How does a small protein get a grip on a surface made mostly of loops? That is the problem posed by this site on 3-hydroxyacyl-[acyl-carrier-protein] dehydratase from Anaeroplasma. Greasy and charged side chains lie close together here, and any polar group that a binder buries must be compensated for the water it loses.

Here is the target: MLYNKEDIKRIIPHREPMLLLDEILEVNVLEDGNIIVKGKKTFTGEEDFFKGHFPNLPVVPGVLVLEAIAQTGAVYCLSLEENKGKNVFLVGADNIKWRRSILPKEEVYITITQGRVRHGLGKAHGEAYVDGCLACQADLVVAIR

And here is the starting design, a minibinder of 63 residues: PDWPDKFTDEQLQQMFDMIADYAASKNERKRRLVAEAERTGSREAKKALFRAMSEDGDRPSLL

Structure prediction before any mutation:
């Protein structure tokens, strides 16, 4: 575990009920200079959104899985000294696929592959896994200012 | 394991009701799977549809 939840709260501004990460597991630099960031989230089933999504059928809203993926990238970006005091904005997402429902108590493992930020813009590819199966993927465009 | 197995029959029926029309619009295979699930009410037919939707990345984000 590289960052626990308290470490994450010191890095990104998100708070409950919209802090959608429990930990950052690791950060790795690939041979091509891309960065892999790995995060983890477990939704408990007690979150208020489950009351409406859906009655008698608690499943994690797909848009919140996408947000958790984005926050994983944001933790890494804002952990860098050159980005201290800046904000990260999710300005676009493409090639979004959801491949299975995610249930309460399931461990969600998130992987972000990030390239170099240029002129305050960065691109990333994010994936979320449950039980070793791909549950969500997206290509993200982020702005750091 | 197979994530549709984690739902009760009632939950699978609720999910099926939400996506059946969308699923049937995707291609002939999914239309046939929807029709089989409607005809039989079978748990296995509903699970077959959900597996096909997952494989193609056609599952709506609301589920």
């Amino acid at each position: 575990m590289l960052y626990n939840k308290e470490d994450i709260k010191r890095i990104i501004p998100h708070r409950e009920p919209m802090l959608l990460l429990d930990e950052i597991l690791e950060v790795n630099v690939l041979e091509d200079g891309n960065i892999i960031v790995k995060g983890k989230k477990t939704f408990t089933g007690e979150e208020d959104f489950f009351k409406g999504h859906f009655p008698n059928l608690p499943v994690v809203p797909g848009v919140l899985v996408l947000e958790a993926i984005a926050q994983t990238g944001a933790v890494y970006c804002l952990s860098l000294e050159e980005n201290k005091g800046k904000n990260v904005f999710l300005v676009g997402a493409d090639n979004i696929k959801w491949r299975r429902s995610i249930l309460p108590k399931e461990e969600v493992y998130i992987t972000i592959t990030q390239g170099r930020v240029r002129h305050g813009l960065g691109k990333a590819h994010g994936e979320a896994y449950v039980d070793g199966c791909l549950a969500c993927q997206a290509d993200l465009v982020v702005a750091i200012r | 394991p197979d994530w549709p197995d984690k739902f009760t029959d009632e939950q699978l029926q609720q999910m099926f009701d939400m996506i059946a029309d969308y699923a049937a619009s995707k291609n002939e295979r999914k239309r046939r799977l929807v029709a089989e699930a409607e005809r039989t009410g079978s748990r296995e037919a509903k699970k077959a549809l959900f597996r096909a939707m997952s494989e193609d990345g056609d599952r709506p984000s609301l589920l």

Every structure and every verdict on binding here comes from computation, not experiment. A script chooses the mutations, and we compare each variant with the best design so far, which I call the template. Our initial template has no reliably predicted position on the target.

We begin with M18N, in the binder's first helix, which is expected to reduce affinity. A flexible, nonpolar methionine gives way to a short, polar amide. Hydrophobic surface may be useful here, but neither version docks convincingly, so I cannot point to a lost contact. We keep Met18.

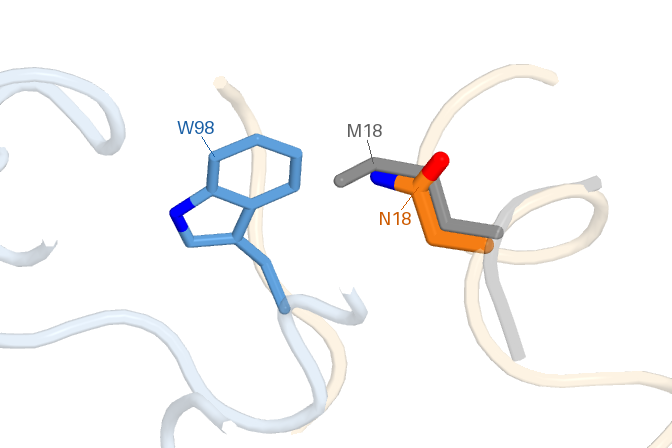
M18N near target Trp98, with the old binder laid onto the new pose, the old side chain in gray, the new one in orange and the target in blue. Each close-up shows one of several predicted models, with close polar atoms joined by dashes; only those that persist from model to model count as bonds in the text.

F7E, in the loop leading into that helix, is also expected to reduce affinity. It trades an aromatic ring for a carboxylate, which is costly to take out of water. That is a plausible liability, though without a settled binding mode it remains a guess.

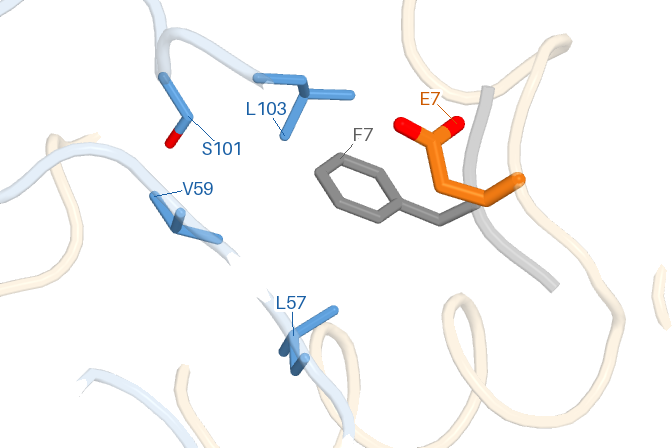
F7E with target Leu57, Val59, Ser101 and Leu103.

With R59M, in the binder's C-terminal loop, predicted affinity stays about the same. The side chain remains long but loses its positive charge, and the binder's placement is as uncertain as before. The template keeps its arginine.

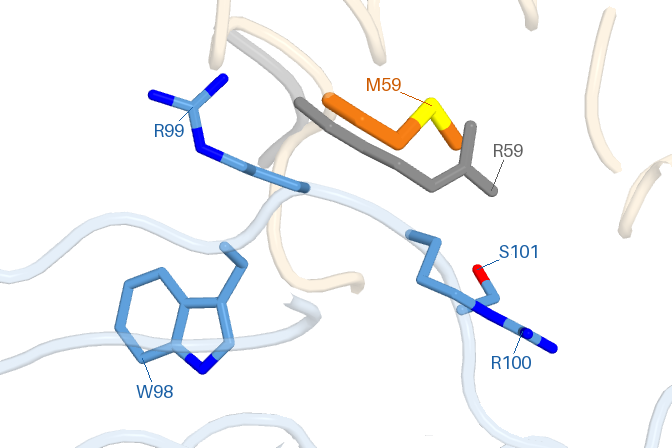
R59M with target Trp98, Arg99, Arg100 and Ser101.

At the very end of the chain, L63Y likewise leaves expected affinity essentially unchanged. Leucine and tyrosine both offer a sizeable nonpolar surface, and neither gives this binder a definite seat on the target. Leucine stays.

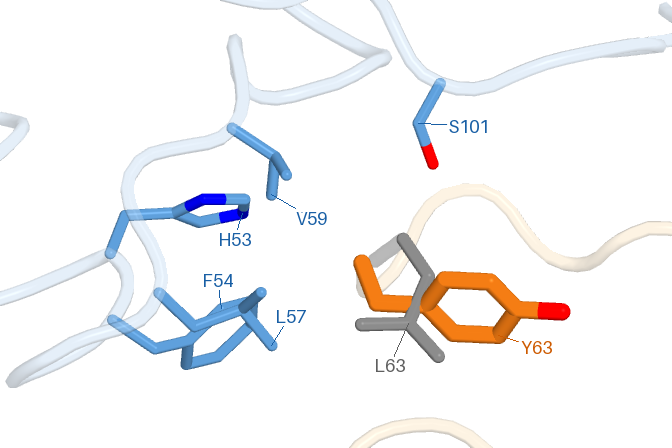
L63Y among target His53, Phe54, Leu57, Val59 and Ser101.

Back in the N-terminal loop, K6L is expected to reduce affinity. It removes a positive charge and adds a greasy branch, so extra hydrophobicity is no general remedy. There are no dependable contacts to explain the loss, and the starting design remains our template.

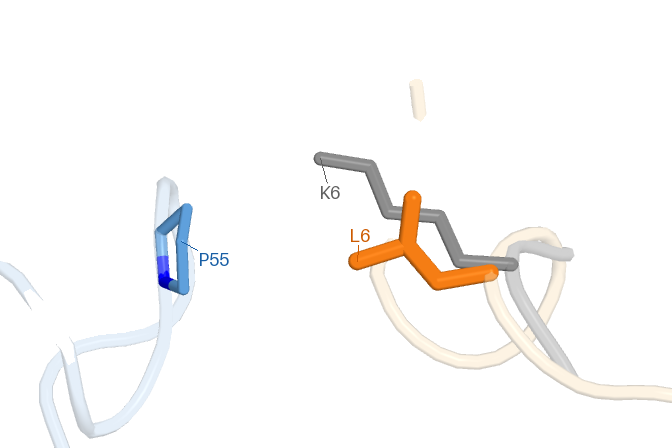
K6L near target Pro55, with the old binder laid onto the new pose.

L62A, one residue from the C-terminus, is expected to enhance affinity. The binder now takes up a definite position, with its Ala62 resting against target Phe54. My inference is that a methyl group fits beside this ring where a bulkier leucine keeps the tail from settling. This variant becomes the template, and we have contacts to reason from.

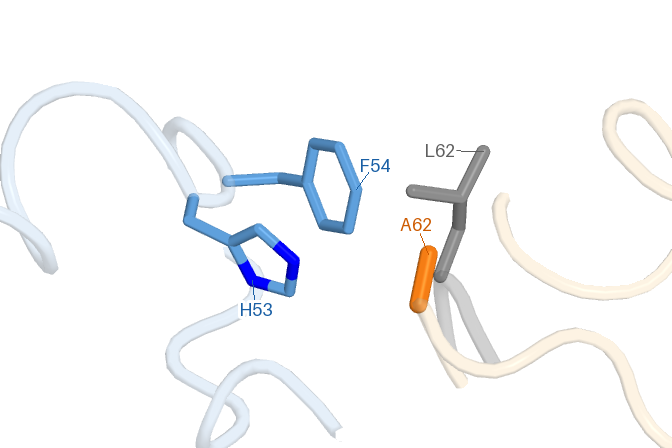
L62A beside target His53 and Phe54.

Make the same substitution next door, L63A, and predicted affinity falls sharply. In the template, the backbone of binder Leu63 hydrogen-bonds to target Ser101; with alanine, the whole placement becomes uncertain. Alanine has the same backbone atoms, so the larger side chain probably helps hold them in position. We keep the leucine.

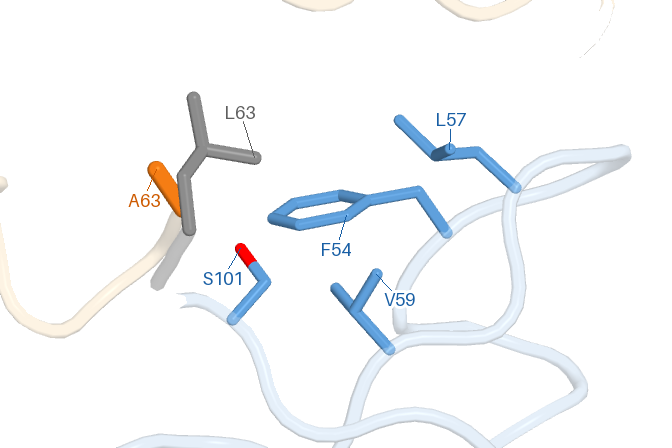
L63A with target Phe54, Leu57, Val59 and Ser101.

Q11S, in the first helix, is expected to reduce affinity greatly. Binder Gln11 hydrogen-bonds to the backbone of target Asn56 while lying against target Leu57. Serine is polar too, but it is probably too short for these jobs, and the variant has no clear docking arrangement.

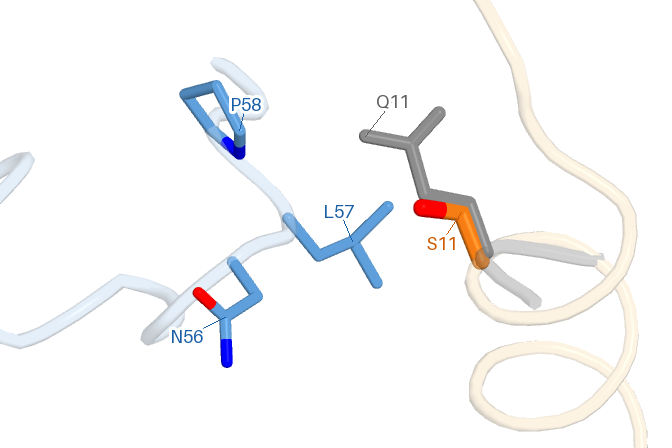
Q11S laid onto the earlier design's pose, near target Asn56, Leu57 and Pro58.

A large drop in predicted affinity also follows G57F, in the loop after the binder's third helix. The glycine only grazes target Lys97 and Arg99, which might look like room to fill. Yet with phenylalanine the complex is no longer well defined. The ring may be too bulky, or the loop may need backbone angles that glycine adopts most easily.

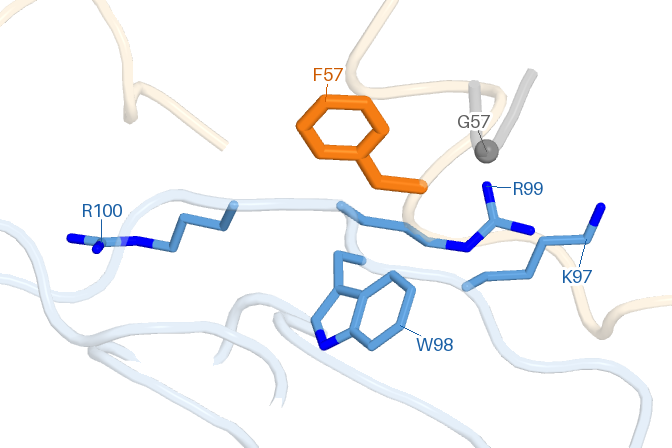
G57F laid onto the earlier design's pose, near target Lys97, Trp98, Arg99 and Arg100.

W3Q, near the N-terminus, is expected to reduce affinity substantially. Binder Trp3 lies against target Arg100 and Ser101, and the glutamine variant finds no dependable position. A broad indole face is a good partner for arginine, and a small amide presumably cannot replace that surface.

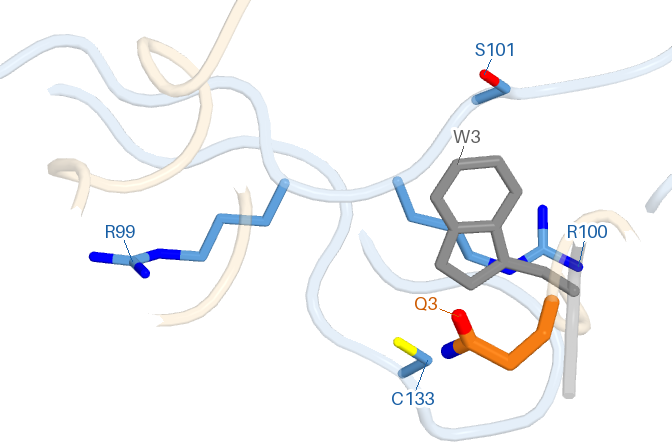
W3Q laid onto the earlier design's pose, near target Arg99, Arg100, Ser101 and Cys133.

In the third helix, S54M brings a steep fall in expected affinity. Binder Ser54 hydrogen-bonds to the backbone of target Arg99, and its own backbone bonds to that arginine in return. Methionine has no hydroxyl and needs more room, either of which could disrupt such a close pairing. The predicted docking becomes unreliable.

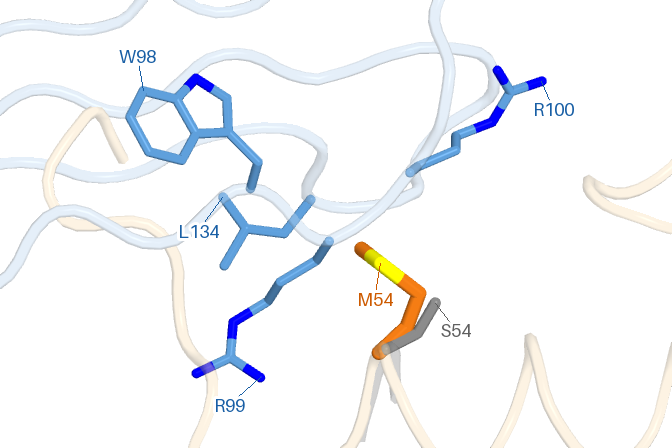
S54M laid onto the earlier design's pose, near target Trp98, Arg99, Arg100 and Leu134.

P4L is expected to reduce affinity heavily as well. Binder Pro4 makes no lasting contact with the target, yet leucine here leaves the complex unresolved, so contacts do not explain the result. Perhaps proline's rigid ring shapes the loop that presents binder Trp3 and Phe7. The template still carries only L62A.

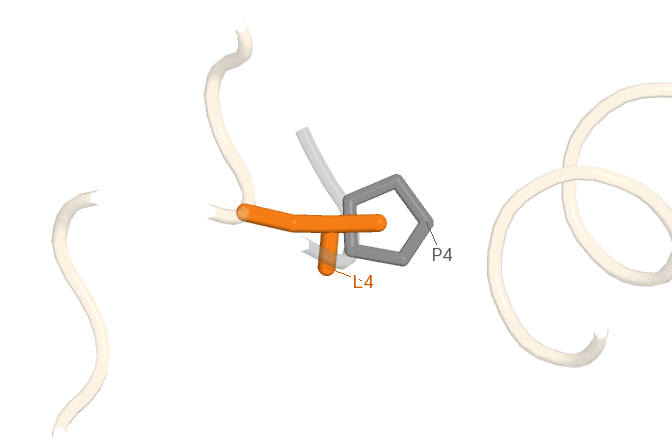
P4L, with no target residue close enough to draw.

Returning to the tail, S61A is expected to enhance affinity. Serine and alanine make the same contacts: a hydrogen bond from backbone to backbone with target Gly62, and packing against target Trp98. The gain therefore has no obvious new contact behind it, though a methyl may suit the indole better than a hydroxyl that prefers water. The template is now S61A+L62A.

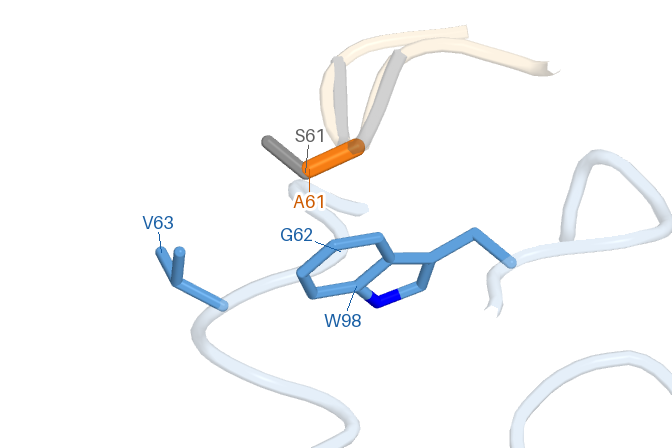
S61A with target Gly62, Val63 and Trp98.

R59M comes up again, and on this template it is expected to enhance affinity. Binder Arg59 leans on target Arg99 and hydrogen-bonds to target Ser101. Methionine keeps the packing, gives up that bond, and pairs its backbone with the backbone of target Trp98. Further along, the backbone of binder Ala62 gains a hydrogen bond to target His53, while binder Leu63 loses its packing against target Phe54.

Removing a positive charge beside a target arginine may let the tail lie more comfortably. The same mutation made little difference earlier, which suggests that the benefit depends on the tail already being seated. We carry R59M+S61A+L62A forward.

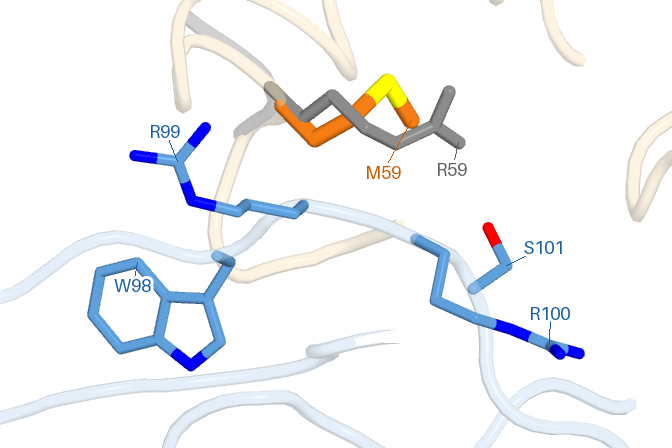
R59M alongside target Trp98, Arg99, Arg100 and Ser101.

Q11I is expected to reduce affinity severely. Isoleucine could in principle cover target Leu57, but its side chain cannot reproduce glutamine's hydrogen bond to the backbone of target Asn56, and the binder loses its defined placement. Taken with the serine variant, this suggests that position 11 needs both reach and a polar tip.

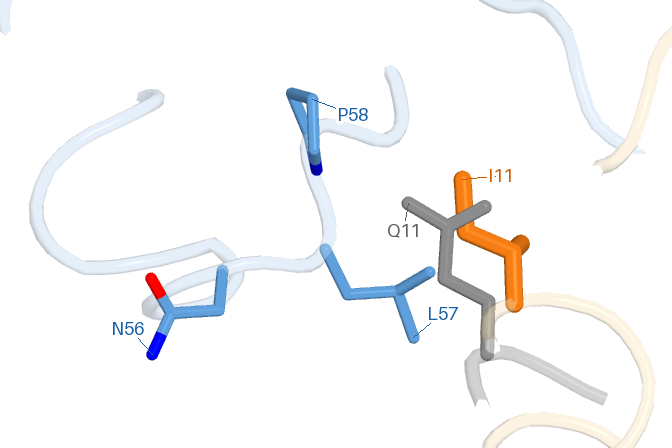
Q11I with target Asn56, Leu57 and Pro58.

For F7L, the prediction is much weaker affinity. Binder Phe7 nestles among target Leu57, Val59, Ser101 and Leu103, whereas leucine retains only the contact with Leu103. Both side chains are hydrophobic, but it seems to take the breadth of the ring to span these separate stretches of the target. That fits the earlier loss with glutamate, too.

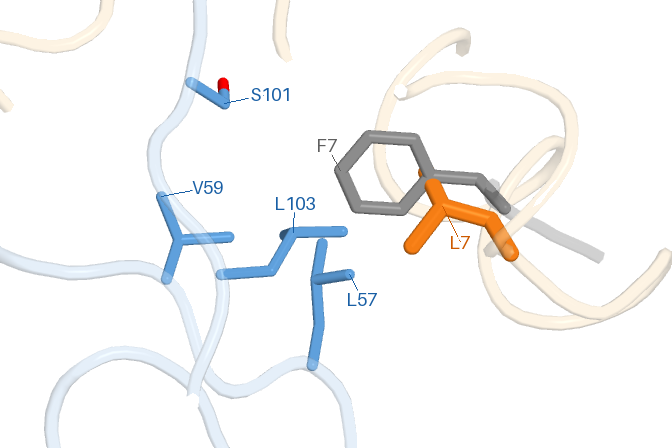
F7L among target Leu57, Val59, Ser101 and Leu103.

L63Q is expected to reduce affinity. The terminal residue loses its backbone hydrogen bond to target Ser101 and merely brushes target Gly62, while binder Phe7 also slips off Ser101. Since alanine was costly here and tyrosine was neutral, albeit in an undocked design, I infer that nonpolar bulk helps position the chain end.

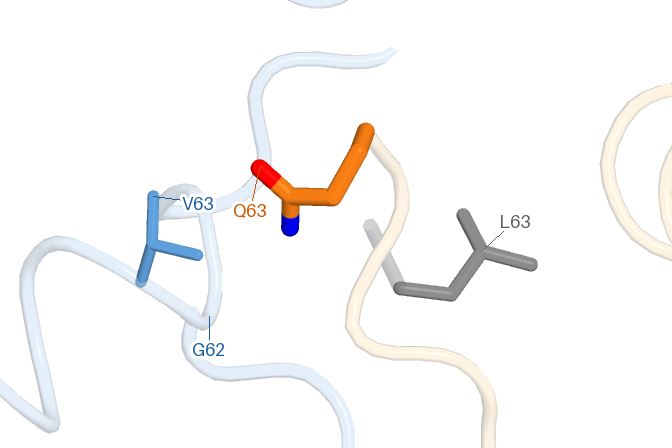
L63Q near target Gly62 and Val63, with the old binder laid onto the new pose.

With M15Y, in the first helix, expected affinity drops a long way. Binder Met15 rests on target Leu57, and the tyrosine variant has no trustworthy fit. Methionine can bend around a neighbouring leucine, whereas a rigid phenol may crowd it. The template is unchanged.

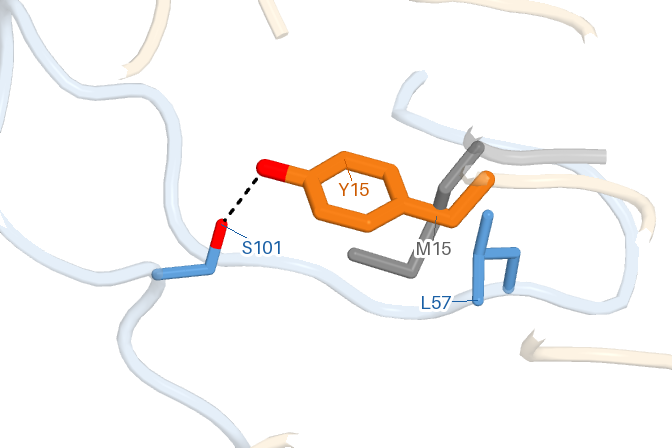
M15Y with target Leu57 and Ser101.

Further along that helix, Y22Q is expected to enhance affinity. Neither tyrosine nor glutamine touches the target consistently, so the contacts offer no explanation. An indirect effect on the binder's helix is possible, but that is speculation. The mutation joins the template.

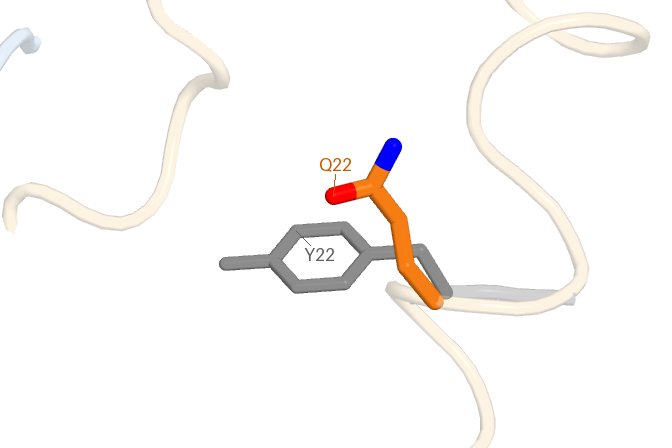
Y22Q, with no target residue near enough to be shown.

The best design overall is therefore Y22Q+R59M+S61A+L62A. It has a well-defined modelled interface, and its predicted affinity is far better than that of the starting design.

Its sequence is: PDWPDKFTDEQLQQMFDMIADQAASKNERKRRLVAEAERTGSREAKKALFRAMSEDGDMPAAL

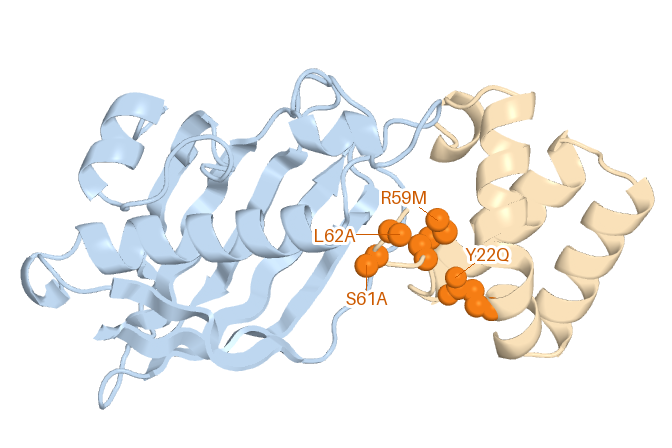
The whole final complex, with the target in pale blue, the binder in pale orange and the side chains that differ from the start as orange spheres.

So what does this target want from a binder? At the binder's N-terminal end, the predictions favor broad aromatic side chains: Trp3 against target Arg100 and Ser101, and Phe7 bridging target Leu57, Val59 and Leu103. They also favor keeping binder Lys6, which in the final model forms salt bridges with target Glu106 and Asp131, despite lying near the like charge of target Arg100.

Along the first helix, they favor long amides and flexible nonpolar groups. Binder Gln11 and Gln14 reach the backbone of target Asn56 and Pro55, respectively, although Gln14 was never varied. Binder Met15 covers target Leu57, and binder Met18 covers target Phe54.

Toward the C-terminus, much of the modelled recognition runs through the backbone. Binder Ser54 and Glu55 hydrogen-bond to target Arg99, and an uncharged Met59 lies against that arginine and target Trp98. Small alanines at binder positions 61 and 62 suit target Trp98 and Phe54. Binder Leu63 supplies nonpolar bulk, touching target Phe54 again in the final model while its backbone bonds to target Ser101.

The predictions argue against shrinking the aromatic anchors, replacing the amide at binder position 11, putting a small or polar residue at 63, or adding bulk at 15, 54 and 57. They also favor leaving binder Pro4 and Gly57 in place, because a residue that hardly meets the target may still hold its neighbours where they need to be.